Adenosylcobinamide kinase, a bacterial enzyme of cobalamin biosynthesis, posed a problem of mixed chemistry. The site combined aromatic and aliphatic side chains, which are best shielded from water, with acids and arginines, which are costly to bury without a polar partner. A 73-residue helical minibinder had to accommodate both, mainly along its second and third helices.

Target sequence: MKRITLVTGGSRSGKSKHALELAVSYHNKAFIATAEPTDDEMRARIELHRRQRDASFFTVEEPIDLLAALKSLSENTEVVVLDCITVWLGNLFYRGKITDGTCPEIDAFLDSLEAPSCHLILVTNEVGMGVIPADAATRLFRDTAGSINQILAELAHEVILTVSGIPMKIK

Starting binder: GLTNEELFARLVEAAKDPGKVGEVRDLLFETVGRRQRREEELRAAREEPSPADRRLAELAKRAHRIFQEFMID

A model of the two together, with the target as the first chain:
Amino acid sequence: MKRITLVTGGSRSGKSKHALELAVSYHNKAFIATAEPTDDEMRARIELHRRQRDASFFTVEEPIDLLAALKSLSENTEVVVLDCITVWLGNLFYRGKITDGTCPEIDAFLDSLEAPSCHLILVTNEVGMGVIPADAATRLFRDTAGSINQILAELAHEVILTVSGIPMKIK
Amino acid sequence: GLTNEELFARLVEAAKDPGKVGEVRDLLFETVGRRQRREEELRAAREEPSPADRRLAELAKRAHRIFQEFMID
Repeated sequence: MKRITLVTGGSRSGKSKHALELAVSYHNKAFIATAEPTDDEMRARIELHRRQRDASFFTVEEPIDLLAALKSLSENTEVVVLDCITVWLGNLFYRGKITDGTCPEIDAFLDSLEAPSCHLILVTNEVGMGVIPADAATRLFRDTAGSINQILAELAHEVILTVSGIPMKIK
Repeated sequence: GLTNEELFARLVEAAKDPGKVGEVRDLLFETVGRRQRREEELRAAREEPSPADRRLAELAKRAHRIFQEFMID
């Protein structure tokens, strides 16, 4: 069924595990990994996560252009697990892709969510309040990241919060 | 405010607590933001980076890795 599920929670809350469990019954499954292999340690971690996934997932590693990653998938793809939005936003910021609070890659991805081609399962982190003073540029990005999570939650047909490995449907 | 090294040390400490998603994000953004601002200043002045500028870029790279590890787990 064509729909959007947003899975959110803190670090090590079980959100990624739950997203994979939601996809388990599909035959044609894809996984979009947003982690960037910046060094050998990060490459090893990315590879470990790949090996821990069911071999039936078709994996696309895409840290920047999520719409392109979605478009690269086979037309018979039934479910996509995208893990994770928070890392993706960090990559965009790290590379200076966000200008005046705007980013073409964000706009293109969000526009594509109006008519999903299959079941999209989006993983993101639950965002807490910042505790350090921020300059104007950092504050702008913080506001942008918060807005994106709100937009995703509004677009999603269901929202699941994971706490200590326990999923709770909140939308 | 905090020196670049102190900011990075706080990121490392915050990343030990899975509940500090917002703090880890904010510390990454501040570190990366400082690097971006310095790079713009150097370009405008047509100057080469100092050892301190190169250290800040390295801290931002390390901060990005810690951020990824934290958020993926």

Every structure and binding outcome here came from prediction, and none was measured. Each variant was built on the incumbent, meaning the best design up to that point, and all substitutions were in the binder.

## Variant 1: A60F+E69D

A60F+E69D, both in helix 3, left the ranking about unchanged, so the start remained the incumbent. D69 formed a salt bridge with target R45, against which E69 had packed, but it still lay near the like-charged target E41. Position 60 only grazed target Y94 with either side chain. The binder also shifted its pose, exchanging contacts elsewhere for no net benefit.

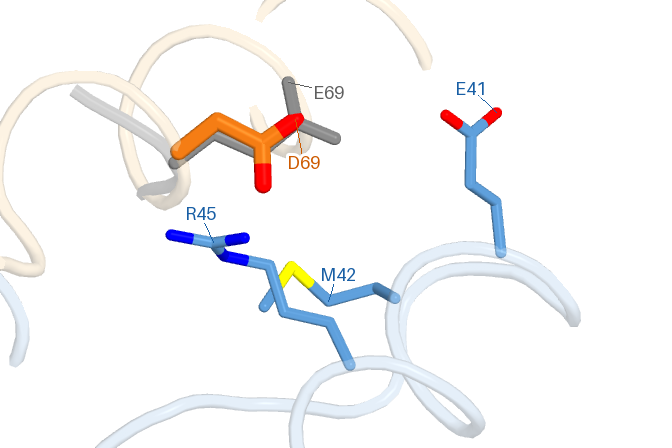
E69D is shown with target E41, M42 and R45, with the old side chain in gray, the new one in orange and target residues in blue. These views use one predicted model apiece and draw its polar contacts as dashes; the text counts only contacts that most of the models share.

## Variant 2: A60L+F67I

Predicted affinity decreased sharply with A60L+F67I. F67 on helix 3 had rested against target T86 and G90, but the variant could not be placed reliably, leaving no new contacts to inspect. A flat ring can lie close over a glycine, a fit that branched isoleucine plausibly lacked, although A60L may have contributed.

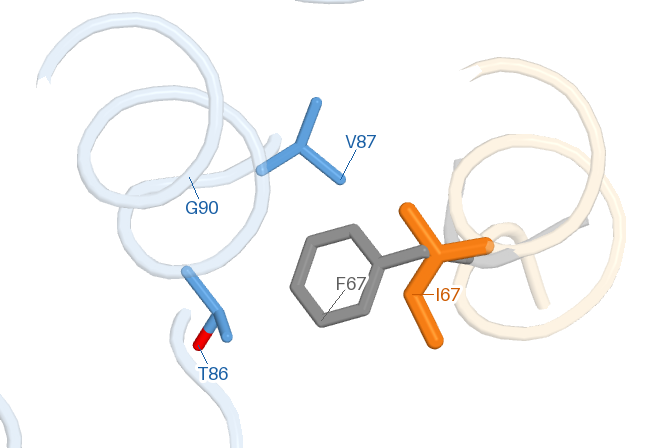
F67I is shown beside target T86, V87 and G90.

## Variant 3: R25D+F29Q

The helix 2 pair R25D+F29Q ranked lower. Aspartate removed the positive charge that R25 had held near target R142, yet made only glancing contact with target V127 and F141. Q29 kept the phenylalanine's partners, target F93 and F141, and added T138. Putting a polar amide against those rings may have cost more than the charge reversal returned.

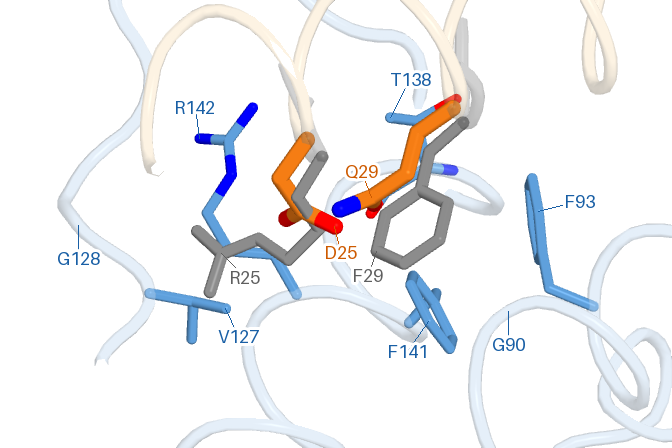
F29Q and R25D appear among target F93, V127, T138, F141 and R142.

## Variant 4: D26T+F29P

The calculation strongly disfavored D26T+F29P. D26 had formed a salt bridge with target R142, and F29 had packed against target F93 and F141; the variant gave no trustworthy complex. Proline lacks the backbone NH needed for helical hydrogen bonding and probably distorted helix 2, though its effect could not be separated from the lost charge.

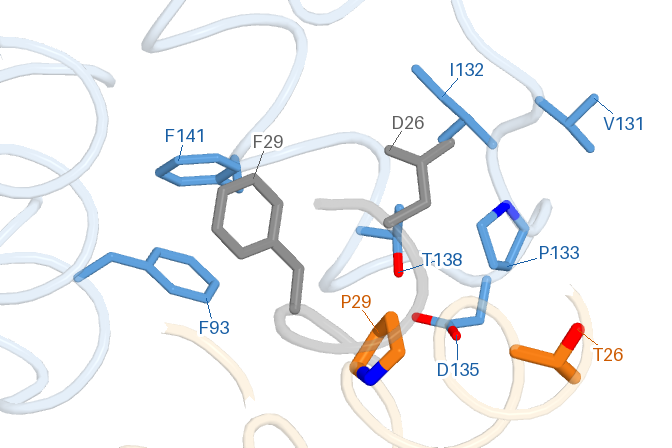
F29P and D26T are drawn with target F93, I132, T138 and F141.

## Variant 5: F29Y+F70V

F29Y+F70V was predicted to bind better and became the incumbent. Y29 retained the packing against target F93 and F141 while also reaching R142, a neighbor suited to a ring with a polar tip. On helix 3, V70 gave up packing against target S11 but kept its backbone hydrogen bond to that residue. The ring at 70 thus seemed dispensable, although neither substitution was tested alone.

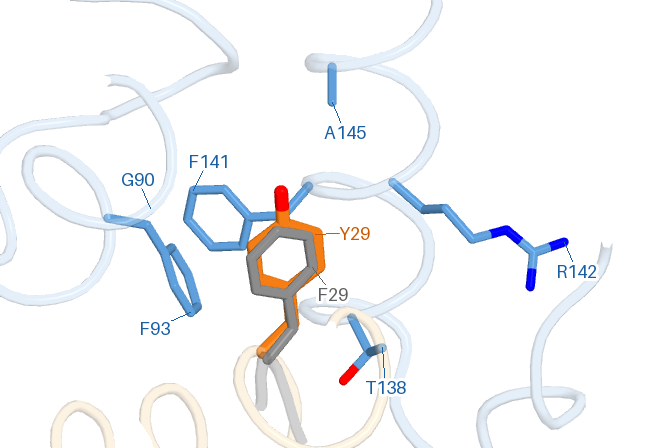
F29Y is shown with target F93, F141 and R142.

## Variant 6: D26E+I72T

D26E+I72T ranked below the new incumbent. E26 still touched target R142, but without the aspartate's salt bridge. Near the end of helix 3, I72 had packed against target A35, R45 and H49, whereas the smaller, polar threonine only brushed H49 and V87. Either loss could have explained the drop.

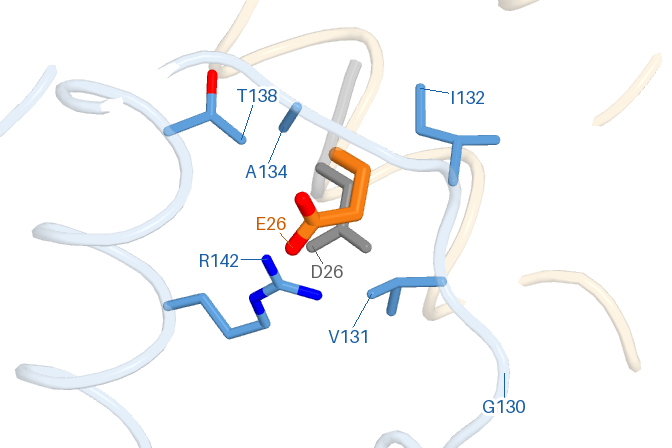
D26E appears beside target V131, I132, T138 and R142.

## Variant 7: R10M+R25K

With R10M+R25K, predicted affinity decreased. Position 10 in helix 1 hardly met the target before or after. R25 had packed against target V127 despite the nearby charge of R142, while K25 only skimmed target T86 and V127. Arginine's packing may therefore have been worth its electrostatic cost.

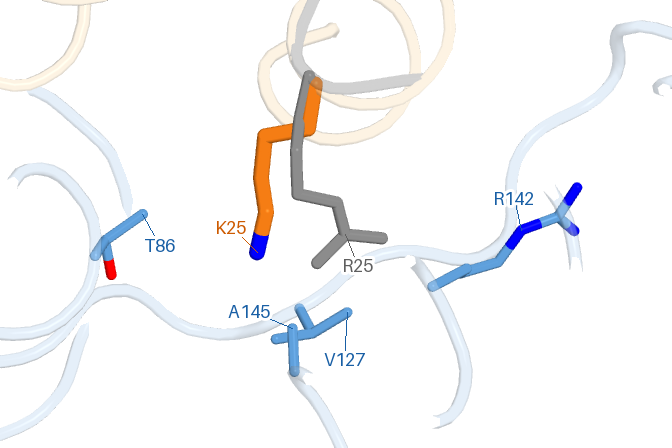
R25K is drawn with target T86, V127 and R142.

## Variant 8: Y29T+I72H

Y29T+I72H ranked about level with the incumbent and was not carried forward. T29 lost target R142 but kept F93 and F141, and it hydrogen-bonded to target T138 as binder E30 stopped doing so. H72 surrendered the isoleucine's packing for a faint contact with target D83. New contacts along helix 2 may have offset that loss.

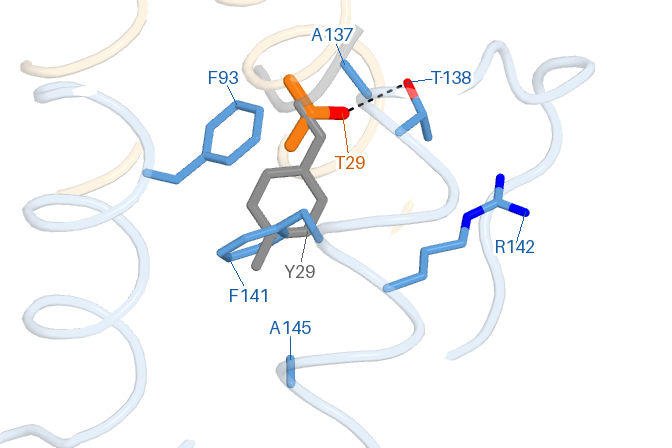
Y29T is shown among target F93, T138, F141 and R142.

## Variant 9: Y29L+M71Y

The combination Y29L+M71Y was predicted to bind worse. L29 stayed against target F93 and F141, trading R142 for T138. On helix 3, Y71 kept target T86 and N125 but lost V87. A rigid ring perhaps followed that surface less well than flexible methionine, though the leucine could not be excluded as a cause.

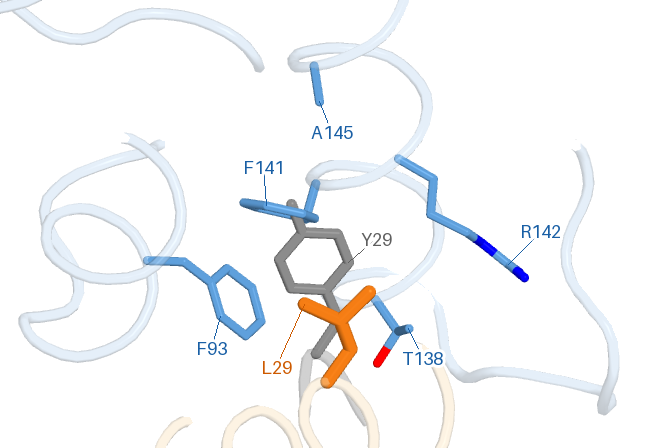
Y29L appears with target F93, T138, F141 and R142.

## Variant 10: H64L+R65D

H64L+R65D, on helix 3, was disfavored by the calculation. Leucine kept target Y94 but lost the histidine's packing against E36 and its hydrogen bond to N91. R65 had formed salt bridges with target D39 and E41, whereas D65 brought a negative charge close to D39. Its new hydrogen bond to target T38 apparently fell short of compensating in this acidic patch.

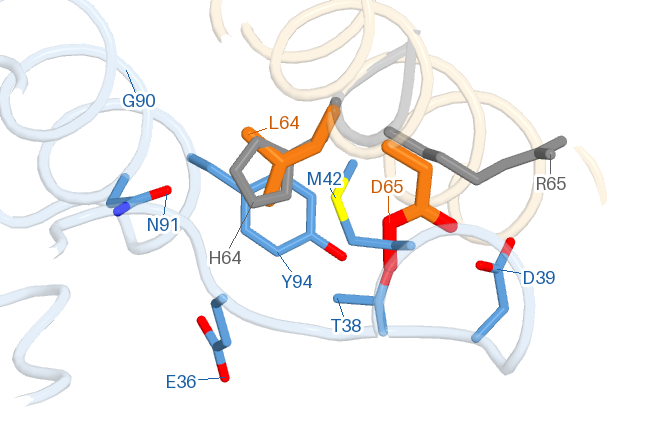
R65D and H64L are shown with target E36, T38, D39, N91 and Y94.

## Variant 11: E30D+A60Q

E30D+A60Q ranked far lower. Like the glutamate, D30 on helix 2 hydrogen-bonded to target T138 and sat near acidic D135, while Q60 gained packing against target Y94. These local contacts did not explain the large decrease. Elsewhere, binder V21 and R25 lost target V127 and binder E23 lost target V131, so helix 2 may have been seated less well.

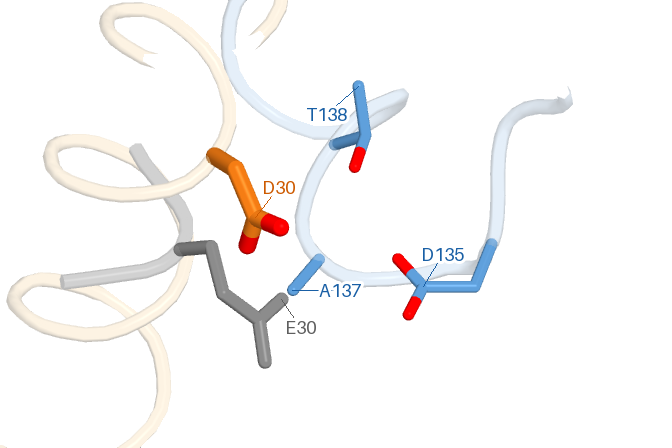
E30D is drawn beside target D135, A137 and T138.

## Variant 12: P18D+Y29V

Predicted affinity was essentially unchanged by P18D+Y29V, and the incumbent stayed. Loop residue P18 had scarcely touched target S11, whereas D18 formed a salt bridge with target R12. V29 packed against target F93, T138 and F141 without reaching R142. The new bridge brought no evident net gain, possibly because water competes well for charges on loops.

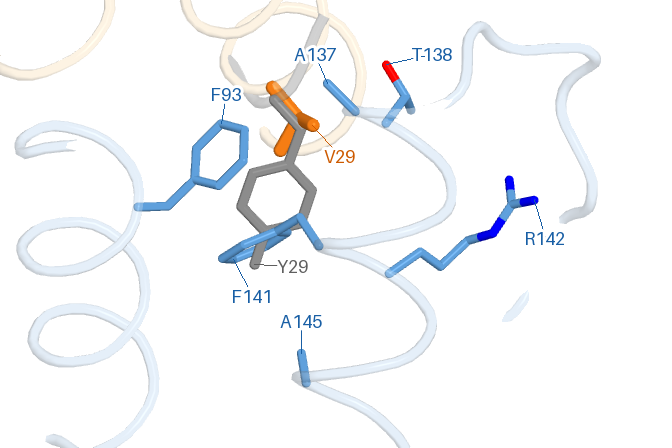
Y29V is shown with target F93, T138, F141 and R142.

## Variant 13: V21A+Q36L

The calculation favored V21A+Q36L, and both helix 2 substitutions joined the incumbent. Q36 had made only marginal contact with target F93 and G96, while L36 packed against G96 and F141. A21 largely gave up the valine's contact with target V127. Extending the nonpolar face with leucine seemed the likelier source of the gain, but no variant isolated it.

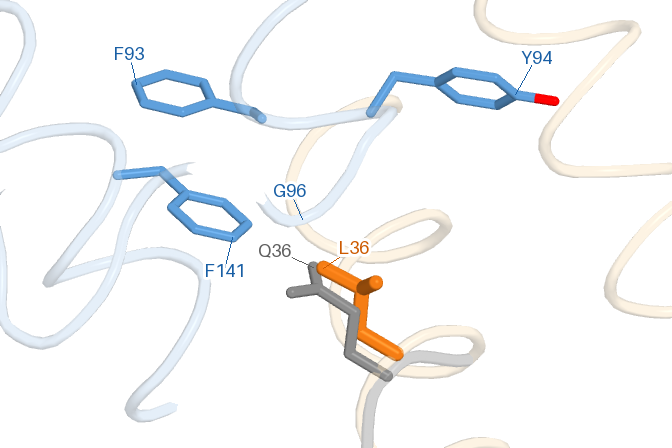
Q36L appears beside target F93, Y94, G96 and F141.

## Variant 14: L27F+K61I

L27F+K61I was predicted to bind much worse. Position 27 on helix 2 had no consistent target contact in either form. On helix 3, K61 had grazed target T38 and Y94, and I61 grazed only Y94. Binder F67 also lost target V87, but such modest contact changes left the size of the drop unexplained.

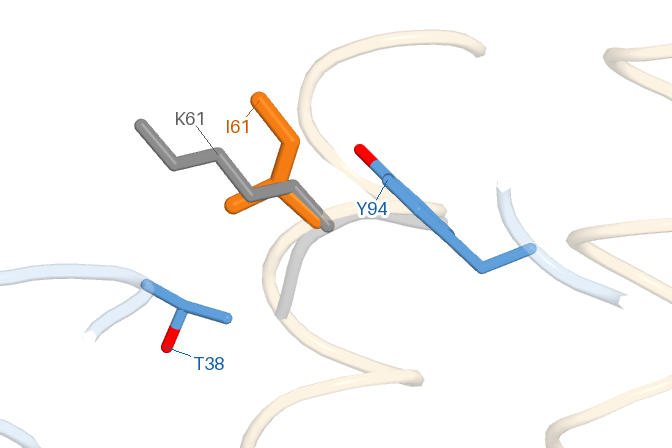
K61I is drawn with target T38 and Y94.

## Variant 15: D26E+F67V

A large decrease in predicted affinity followed D26E+F67V. This time E26 kept the salt bridge with target R142, adding packing against G130 and a hydrogen bond to the backbone of V131. V67, however, had no lasting contact where the phenylalanine had covered target T86, V87 and G90. That pointed to the missing ring, although D26E had also appeared in an earlier disfavored pair.

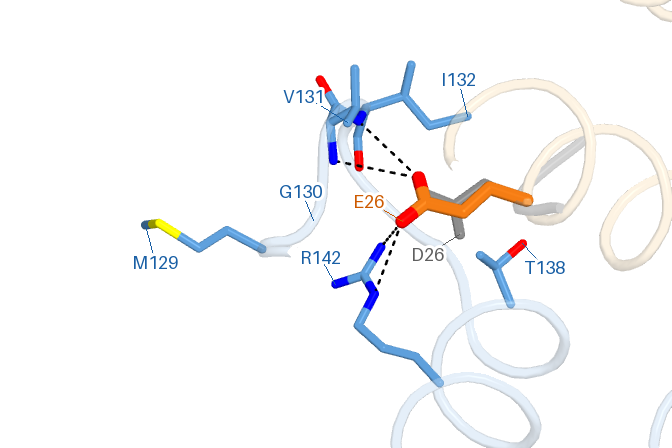
D26E is shown among target G130, V131, I132 and R142.

## Variant 16: L28F+Y29V

Predicted affinity increased with L28F+Y29V, which became the incumbent. L28 on helix 2 had made no consistent target contact, whereas F28 reached target G90. V29 kept target F93, T138 and F141, exchanging R142 for A137. Because Y29V had earlier been part of a neutral pair, the new ring plausibly helped, alone or together with its smaller neighbor.

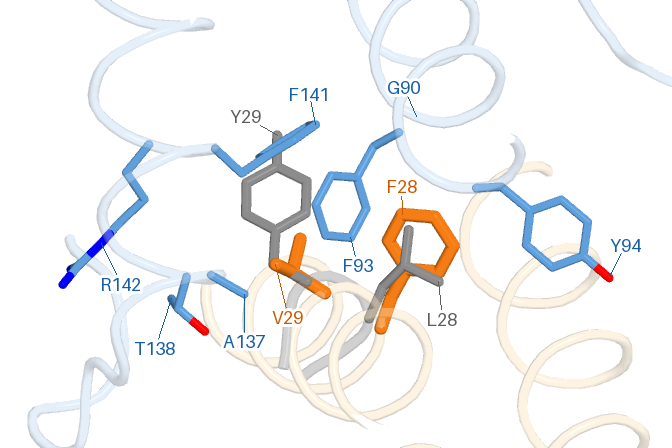
Y29V and L28F appear with target G90, F93, A137, T138 and F141.

## The resulting design and its interface

The best design overall was variant 16, which carried V21A+L28F+F29V+Q36L+F70V relative to the start. It ranked far higher than the start, and its interface was predicted with confidence.

Final binder: GLTNEELFARLVEAAKDPGKAGEVRDLFVETVGRRLRREEELRAAREEPSPADRRLAELAKRAHRIFQEVMID

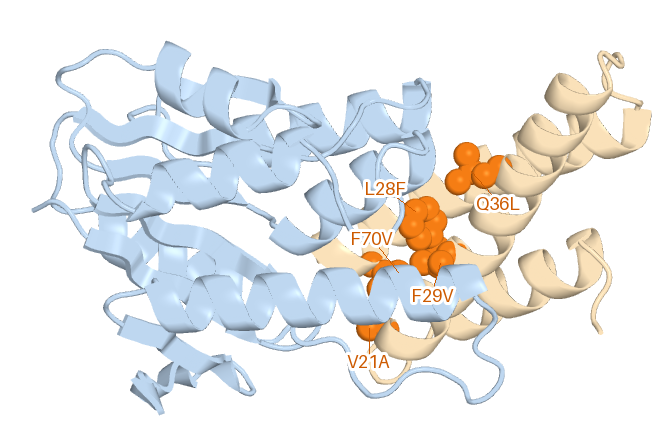
The whole final complex is shown with the target in pale blue, the binder in pale orange and the side chains that differ from the start as orange spheres.

Since substitutions came in pairs, preferences at single positions remained inferences. On helix 2, the predictions favored a nonpolar face of F28, V29, V32 and L36 over target G90, F93, Y94 and F141. Position 29 did not need a ring, as valine and threonine both appeared in competitive designs. Binder R25 was retained against target V127 and F141 despite a nearby like charge. Every pair replacing binder D26 ranked lower, although it finally packed against target T138 without its earlier salt bridge.

On helix 3, the predictions favored an aromatic F67 over target T86 and G90, a flexible M71 against target T86 and N125, and an aliphatic I72 by target A35 and H49. Polar residues completed the interface, with binder H64 hydrogen-bonded to target N91, binder Q68 to the backbone of target E36, and binder R65 paired with target D39 and E41. The changes to avoid, by these calculations, were a small branched residue at 67, proline within helix 2, an acid facing the acidic patch, and giving up packing merely to relieve a like-charge pair.